Student: The target is a heavy-metal-associated domain-containing protein from Bacteroidota, possibly just one domain of it: METQTVEVFKTNVKQKRQAKRLLNILSQQFPLCRINFDLEDCDKILRVEGNNIRHEKITALVTGHGYRCDILE

The starting nanobody, numbered sequentially, is: QVQLQESGGGLVQPGGSLRLSCAASGDTLFIPKMGWYRQAPGHQRELVAVKRYSSGAKYTESVKGRFTISRDNARKMVYLQMNSLKPEDTAVYYCNARAYTGAVSVDDEDDYWGQGTQVTVSS

Co-folded model of the target and the binder:
Amino acid sequence: METQTVEVFKTNVKQKRQAKRLLNILSQQFPLCRINFDLEDCDKILRVEGNNIRHEKITALVTGHGYRCDILE
Amino acid sequence: QVQLQESGGGLVQPGGSLRLSCAASGDTLFIPKMGWYRQAPGHQRELVAVKRYSSGAKYTESVKGRFTISRDNARKMVYLQMNSLKPEDTAVYYCNARAYTGAVSVDDEDDYWGQGTQVTVSS
């Protein structure tokens, strides 16, 4: 049985264009996941929902593109 | 689809307290924004309080210092603690949630509403 989980991250992504670029990259790496930004939240929330999510891969991709990305619990 | 169920309404004397609860269910593990609105007869629905996942709460002026919104993100619950209730607080209180509309998006959200719970403040 696969279990849906959600990983939530604090970021410093401020512009919708930046978020859309990151979403394009993330959706290619996680094509079966629901991936959304909430830039109206003060923590510029990134959430990834799906099966078997490895939060380390997400943080590595986002930081590799020059942004902060920390798991938010 | 998100379903919202309110509880905790009732009749209370002025100065009293009530705690409203709202449980979210359905096809969602994360809700970016939840809040409470109210509607008195003959009036439009108005914001009472709202809280995003991390951001602080926002309140309409008439309830500041008396009402407190809180969230339990793990249980997908939102609460409204209402203290020092006044007759003008009498209304149907609606839970609101904004949830993402698409699988991949930025700030693309739809509103979901509960059926409402009646709060009546009278002596």
């Amino acid at each position: 049985m696969e279990t849906q989980t959600v990983e939530v991250f604090k970021t410093n992504v401020k512009q919708k264009r930046q978020a859309k670029r990151l979403l394009n990259i993330l959706s290619q790496q996680f094509p079966l996941c629901r991936i959304n930004f909430d830039l109206e939240d003060c923590d510029k929330i990134l959430r990834v929902e799906g099966n078997n999510i490895r939060h380390e891969k997400i943080t590595a991709l986002v930081t590799g593109h020059g942004y902060r990305c920390d798991i938010l619990e | 689809q998100v379903q919202l169920q309110e509880s905790g309404g009732g009749l209370v004397q002025p100065g009293g307290s009530l705690r409203l609860s709202c449980a979210a269910s359905g096809d969602t593990l994360f809700i970016p924004k939840m809040g409470w609105y109210r509607q008195a007869p003959g009036h439009q629905r108005e914001l009472v309080a709202v809280k995003r996942y991390s951001s602080g709460a926002k309140y309409t002026e008439s309830v500041k210092g008396r009402f407190t919104i809180s969230r339990d993100n793990a249980r997908k619950m939102v609460y409204l603690q209402m203290n020092s209730l006044k007759p003008e607080d009498t209304a149907v209180y609606y839970c609101n949630a904004r949830a993402y509309t698409g699988a991949v998006s930025v700030d693309d959200e739809d509103d979901y509403w509960g059926q409402g719970t009646q709060v009546t403040v009278s002596s």

Tutor: All structures and binding outcomes here are computed predictions, not measurements.

Student: Does Y to E at position 53, in CDR2, make a stronger or weaker binder than the starting reference?

Tutor: A much weaker one, by prediction. Y53 rests against target V8 and L72, with a backbone hydrogen bond to D41. With glutamate, no reliable pose emerges. A negative charge probably suits neither those hydrophobic residues nor the nearby aspartate.

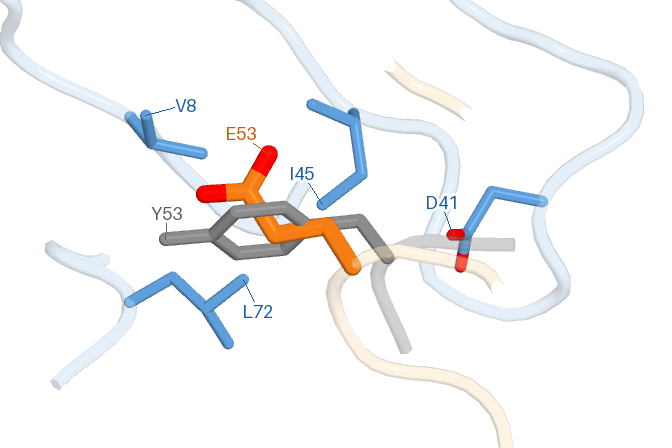
Y to E at position 53 near target V8, D41, I45 and L72, with the old side chain gray, the new orange and target residues blue. Dashes in these pictures mark polar contacts in a single prediction; the text goes by what most predictions agree on, which may be fewer bonds.

Student: With K to E at position 58, does it bind more tightly or more loosely?

Tutor: Neither; predicted binding is about the same. Neither residue keeps in touch with the target, though binder S55 loses a hydrogen bond to D41.

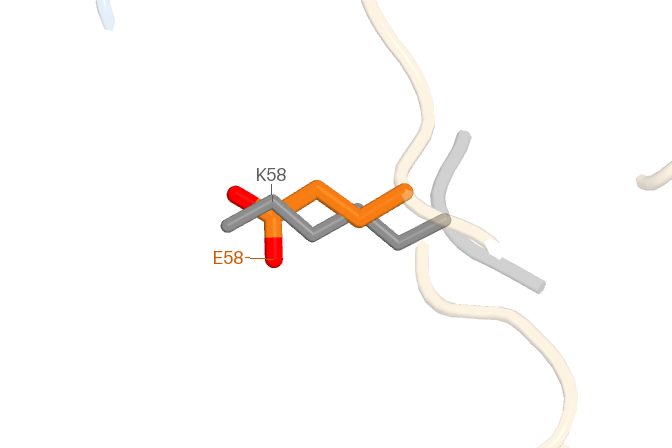
K to E at position 58, with no target residue close enough to show.

Student: Would Y to R at position 53 outcompete the reference?

Tutor: No, it is expected to lose. Arginine only grazes target V8, D41, L72 and E73, and the S55 bond to D41 goes. Even a charge complementary to the nearby acids seems a poor substitute for the ring.

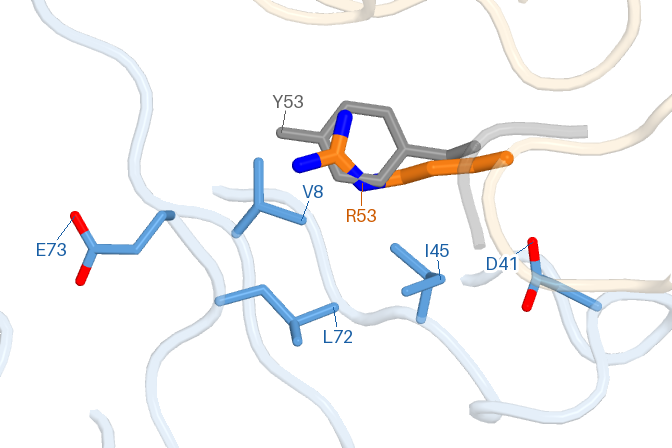
Y to R at position 53, with target V8, D41, L72 and E73.

Student: How does E to D at position 109, in CDR3, change engagement?

Tutor: Modelled engagement is essentially unchanged. The shorter acid no longer sits near target D38, suggesting that any repulsion there matters little.

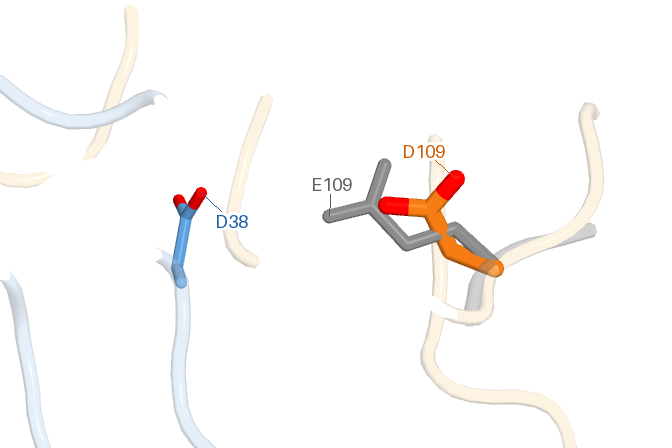
E to D at position 109, with target D38.

Student: Take F to W at position 30, Y to A at position 100 and D to E at position 110. Stronger or weaker?

Tutor: Stronger in the model, so this becomes the reference. In CDR1, F30 lies against target V8 and R47, whereas W30 spans N36, F37, D38, I45 and R47. Y100 leans on N36 and R47, but A100 just brushes N36. Position 110 stays clear of the target. Shrinking residue 100 may make room for the ring at 30, though no mutation can be credited alone.

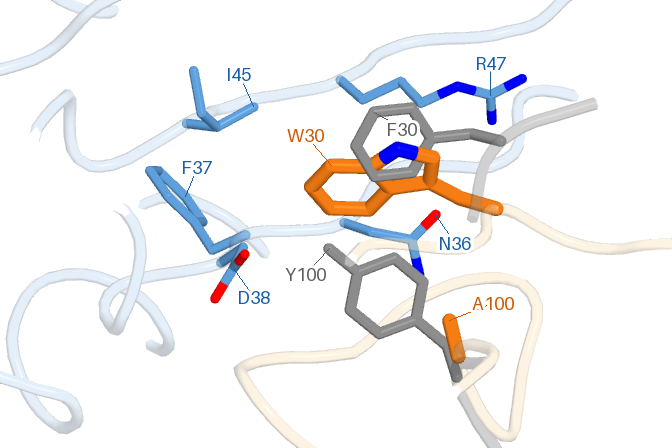
F to W at position 30 and Y to A at position 100 near target N36, D38 and R47, with the old binder laid onto the new pose.

Student: Is T to I at position 101 tighter or looser?

Tutor: It is predicted to bind about as well. Although in CDR3, neither residue makes lasting contact, so the added hydrophobic surface apparently goes unused.

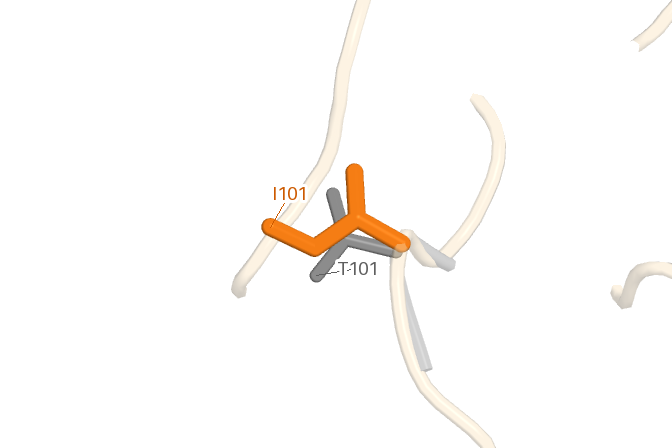
T to I at position 101, with no target residue close enough to show.

Student: Would P to K at position 32 beat the reference?

Tutor: Yes, by a wide predicted margin, and it is carried forward. Both residues touch target D38, but lysine adds a hydrogen bond to the F37 backbone, and its charge plausibly suits this acidic neighborhood. Binder D107 also trades its backbone bond with F37 and its closeness to D38 for a salt bridge with K20.

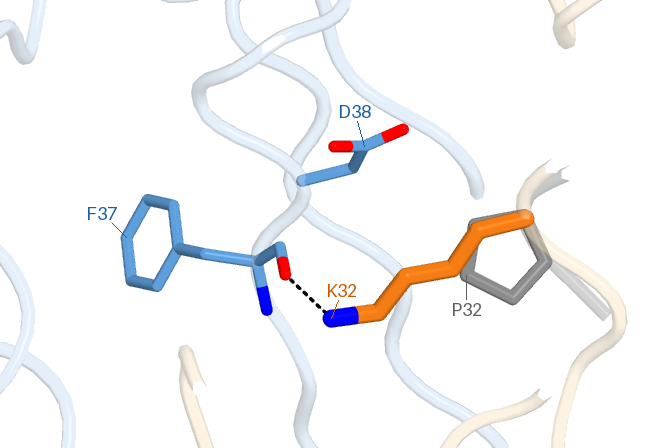
P to K at position 32, with target F37 and D38.

Student: What does L to A at position 29 do to engagement?

Tutor: It sharply weakens predicted engagement. L29 lies against target R34 and its backbone bonds to R47; alanine touches V6 instead. Binder W30 loses F37, D38 and I45, so leucine may help seat CDR1.

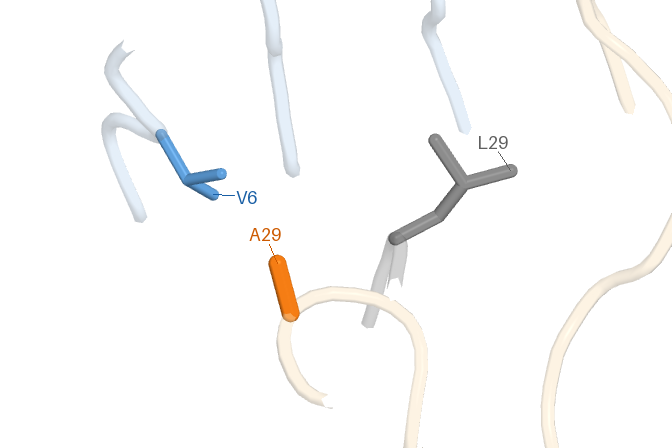
L to A at position 29 near target V6, with the old binder laid onto the new pose.

Student: Stronger or weaker with L to N at position 29, Y to R at position 53 and S to T at position 105?

Tutor: Much weaker, as computed. N29 moves to target V6, and W30 slips as it does with A29. R53 bonds to the E73 backbone but loses packing on I45 and L72. T105 keeps the backbone pairing with I35 and F37 but lacks serine's hydrogen bond to N36. Any of these could contribute.

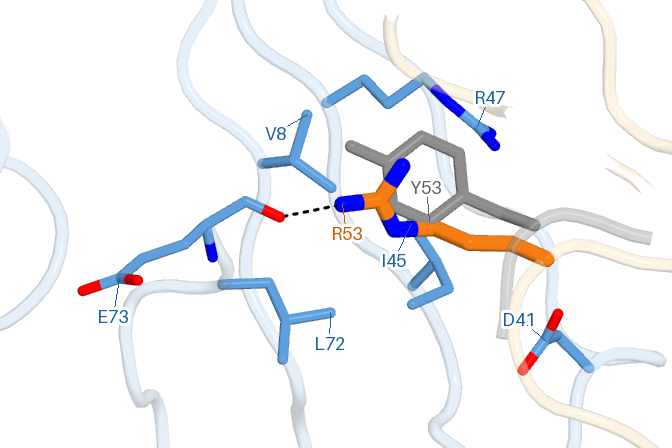
Y to R at position 53, with target V8, D41, I45, L72 and E73.

Student: Does G to P at position 102 tighten or loosen binding?

Tutor: Predicted binding is far looser. The backbone bond from G102 to target N36 disappears, as does the salt bridge from binder D107 to K20. Proline lacks an amide hydrogen and restricts the backbone, which probably disrupts how CDR3 lies.

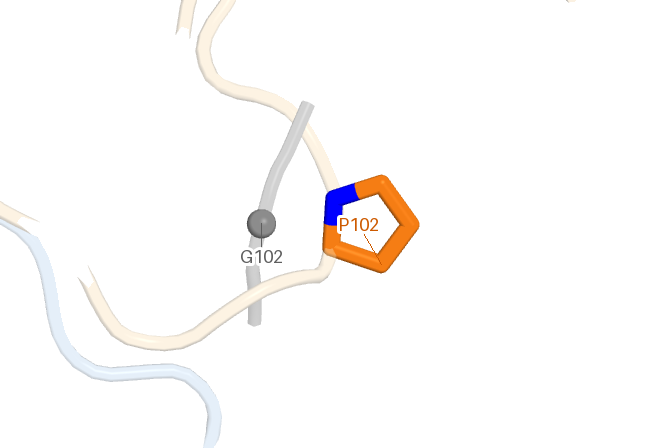
G to P at position 102, with no target residue close enough to show.

Student: Would W back to F at position 30 outcompete the reference?

Tutor: Probably not; the predictions are evenly matched. Phenylalanine keeps target N36, D38, I45 and R47, missing only F37. Either ring seems adequate here, and W30 stays.

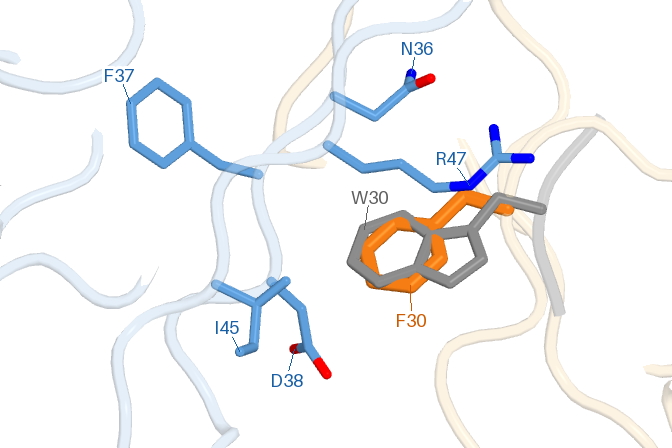
W to F at position 30, with target N36, F37, D38, I45 and R47.

Student: How do T to S at position 28 and R to L at position 98 affect engagement?

Tutor: They strengthen it in the model, giving a new reference. Residue 28 only skims the target, at R34 before and E49 after, and residue 98 has no stable contact either way. Binder G102 and S105 gain backbone bonds to R34 and N36 respectively, and A100 settles against N36, while R52 loses its salt bridge with E40. The benefit may be indirect, and neither mutation is isolated.

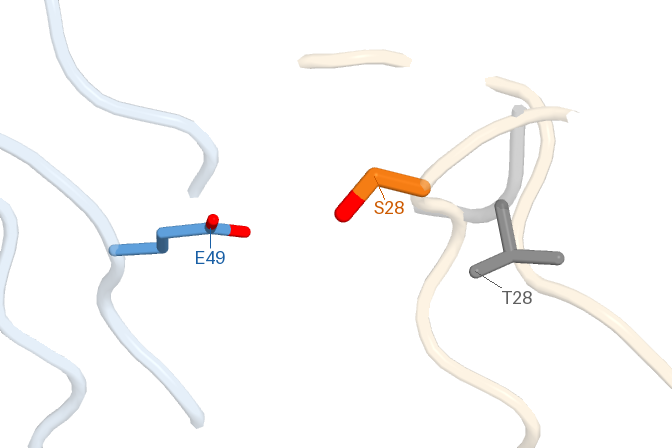
T to S at position 28, with target E49.

Student: Do V to R at position 104 and D to S at position 107 make it stronger or weaker?

Tutor: Weaker, by prediction. R104 keeps valine's contacts with target L23 and S27 and adds bonds to the target backbone at F30, P31 and C33. But S107 cannot form the K20 salt bridge, and the bonds just gained by binder G102 and S105 vanish. The new bonds apparently fail to compensate.

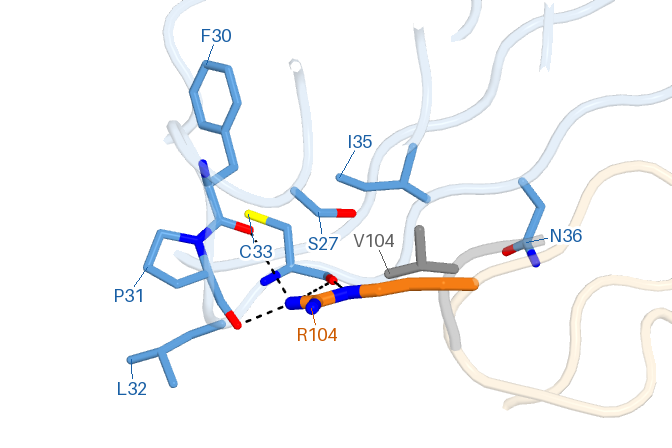
V to R at position 104, with target S27, F30, P31 and C33.

Student: Tighter or looser with S to D at position 105 and D to R at position 107?

Tutor: Far looser, the model suggests. D105 still pairs with target I35 and F37 but loses a backbone bond to N36. R107 gives up the K20 salt bridge and puts positive charge beside K16, a likely source of repulsion, though both mutations may matter.

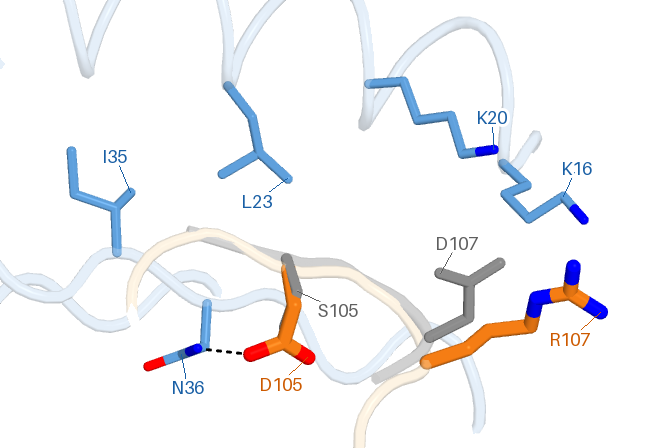
S to D at position 105 and D to R at position 107, with target K16, K20, I35 and N36.

Student: Would L to G at position 29, W to F at position 30 and K to P at position 32 outcompete the reference?

Tutor: No, this variant is expected to lose. Residue 29 touches the target only lightly before and after, while F30 and P32 both lose contact with target F37. Since the first two changes accompany the third, blame is uncertain, but the earlier single mutations make losing K32 a likely contributor.

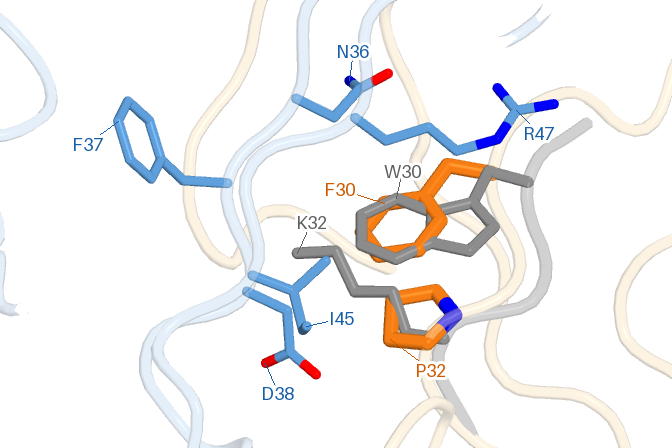
W to F at position 30 and K to P at position 32, with target N36, F37, D38 and R47.

Student: What happens to engagement with S to Y at position 105 and V to Q at position 106?

Tutor: Predicted engagement falls steeply. Y105 loses serine's hydrogen bonds and only grazes target I35 and N36. V106 nestles among K16, A19, K20, L23, F37 and L39, whereas Q106 holds none of them. Tyrosine may be too bulky for the strand pairing, and glutamine too polar for that pocket.

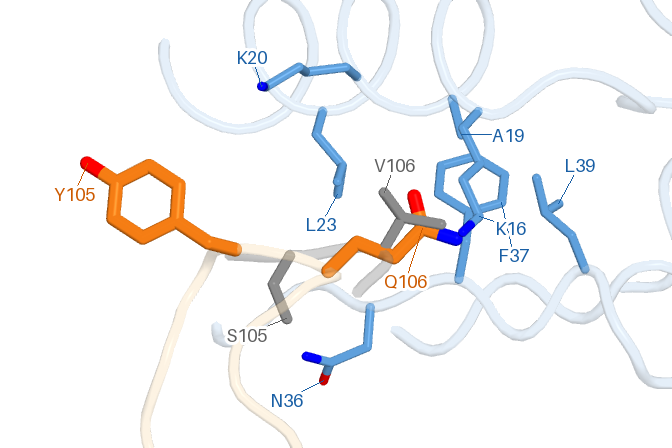
S to Y at position 105 and V to Q at position 106, with target A19, L23, N36, F37 and L39.

Student: Is Y to W at position 53 stronger or weaker?

Tutor: Neither; predicted binding is equivalent, so Y53 stays. Tryptophan loses target L72 but keeps V8, I45 and the backbone bond to D41, consistent with a preference for aromatic rings.

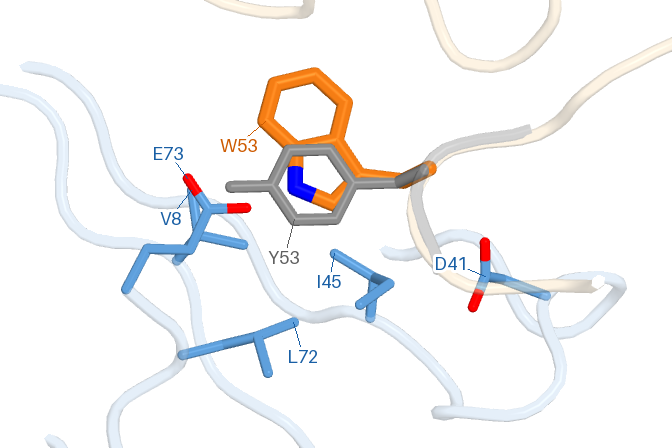
Y to W at position 53, with target V8, D41, I45 and L72.

Student: Which design is best overall?

Tutor: The one carrying S28, W30, K32, L98, A100 and E110, predicted to bind far better than the start: QVQLQESGGGLVQPGGSLRLSCAASGDSLWIKKMGWYRQAPGHQRELVAVKRYSSGAKYTESVKGRFTISRDNARKMVYLQMNSLKPEDTAVYYCNALAATGAVSVDDEEDYWGQGTQVTVSS

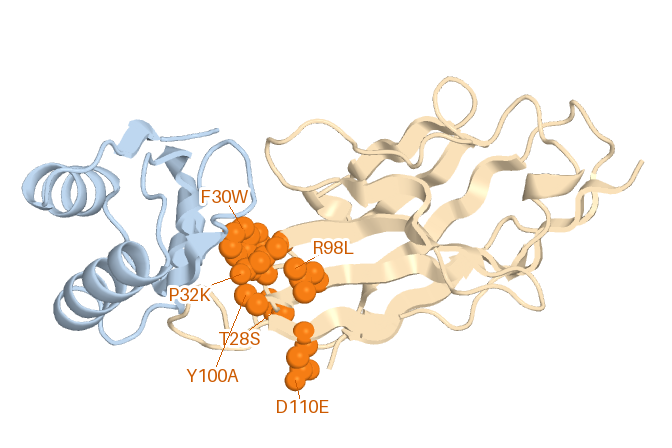
The final complex, with the target pale blue, the binder pale orange and side chains differing from the start as orange spheres.

Student: What does this target want from a binder?

Tutor: The predictions favor a CDR3 that pairs backbone to backbone with the target strand around I35 to F37. It has glycine at 102, a small serine at 105, a hydrophobic valine at 106 between strand and helix, and an acid at 107 facing K20, though those last three are changed only in combinations.

They also favor lysine at 32 by target F37 and D38, leucine at 29, and aromatic rings at 30, over I45 and R47, and at 53, against V8 and I45. Binder R52, S54 and S55 meet the acidic stretch from D38 to D43, but are never varied. The models disfavor charge at 53, alanine at 29 and proline at 32 or 102, and probably bulk at 105, polarity at 106 and positive charge at 107.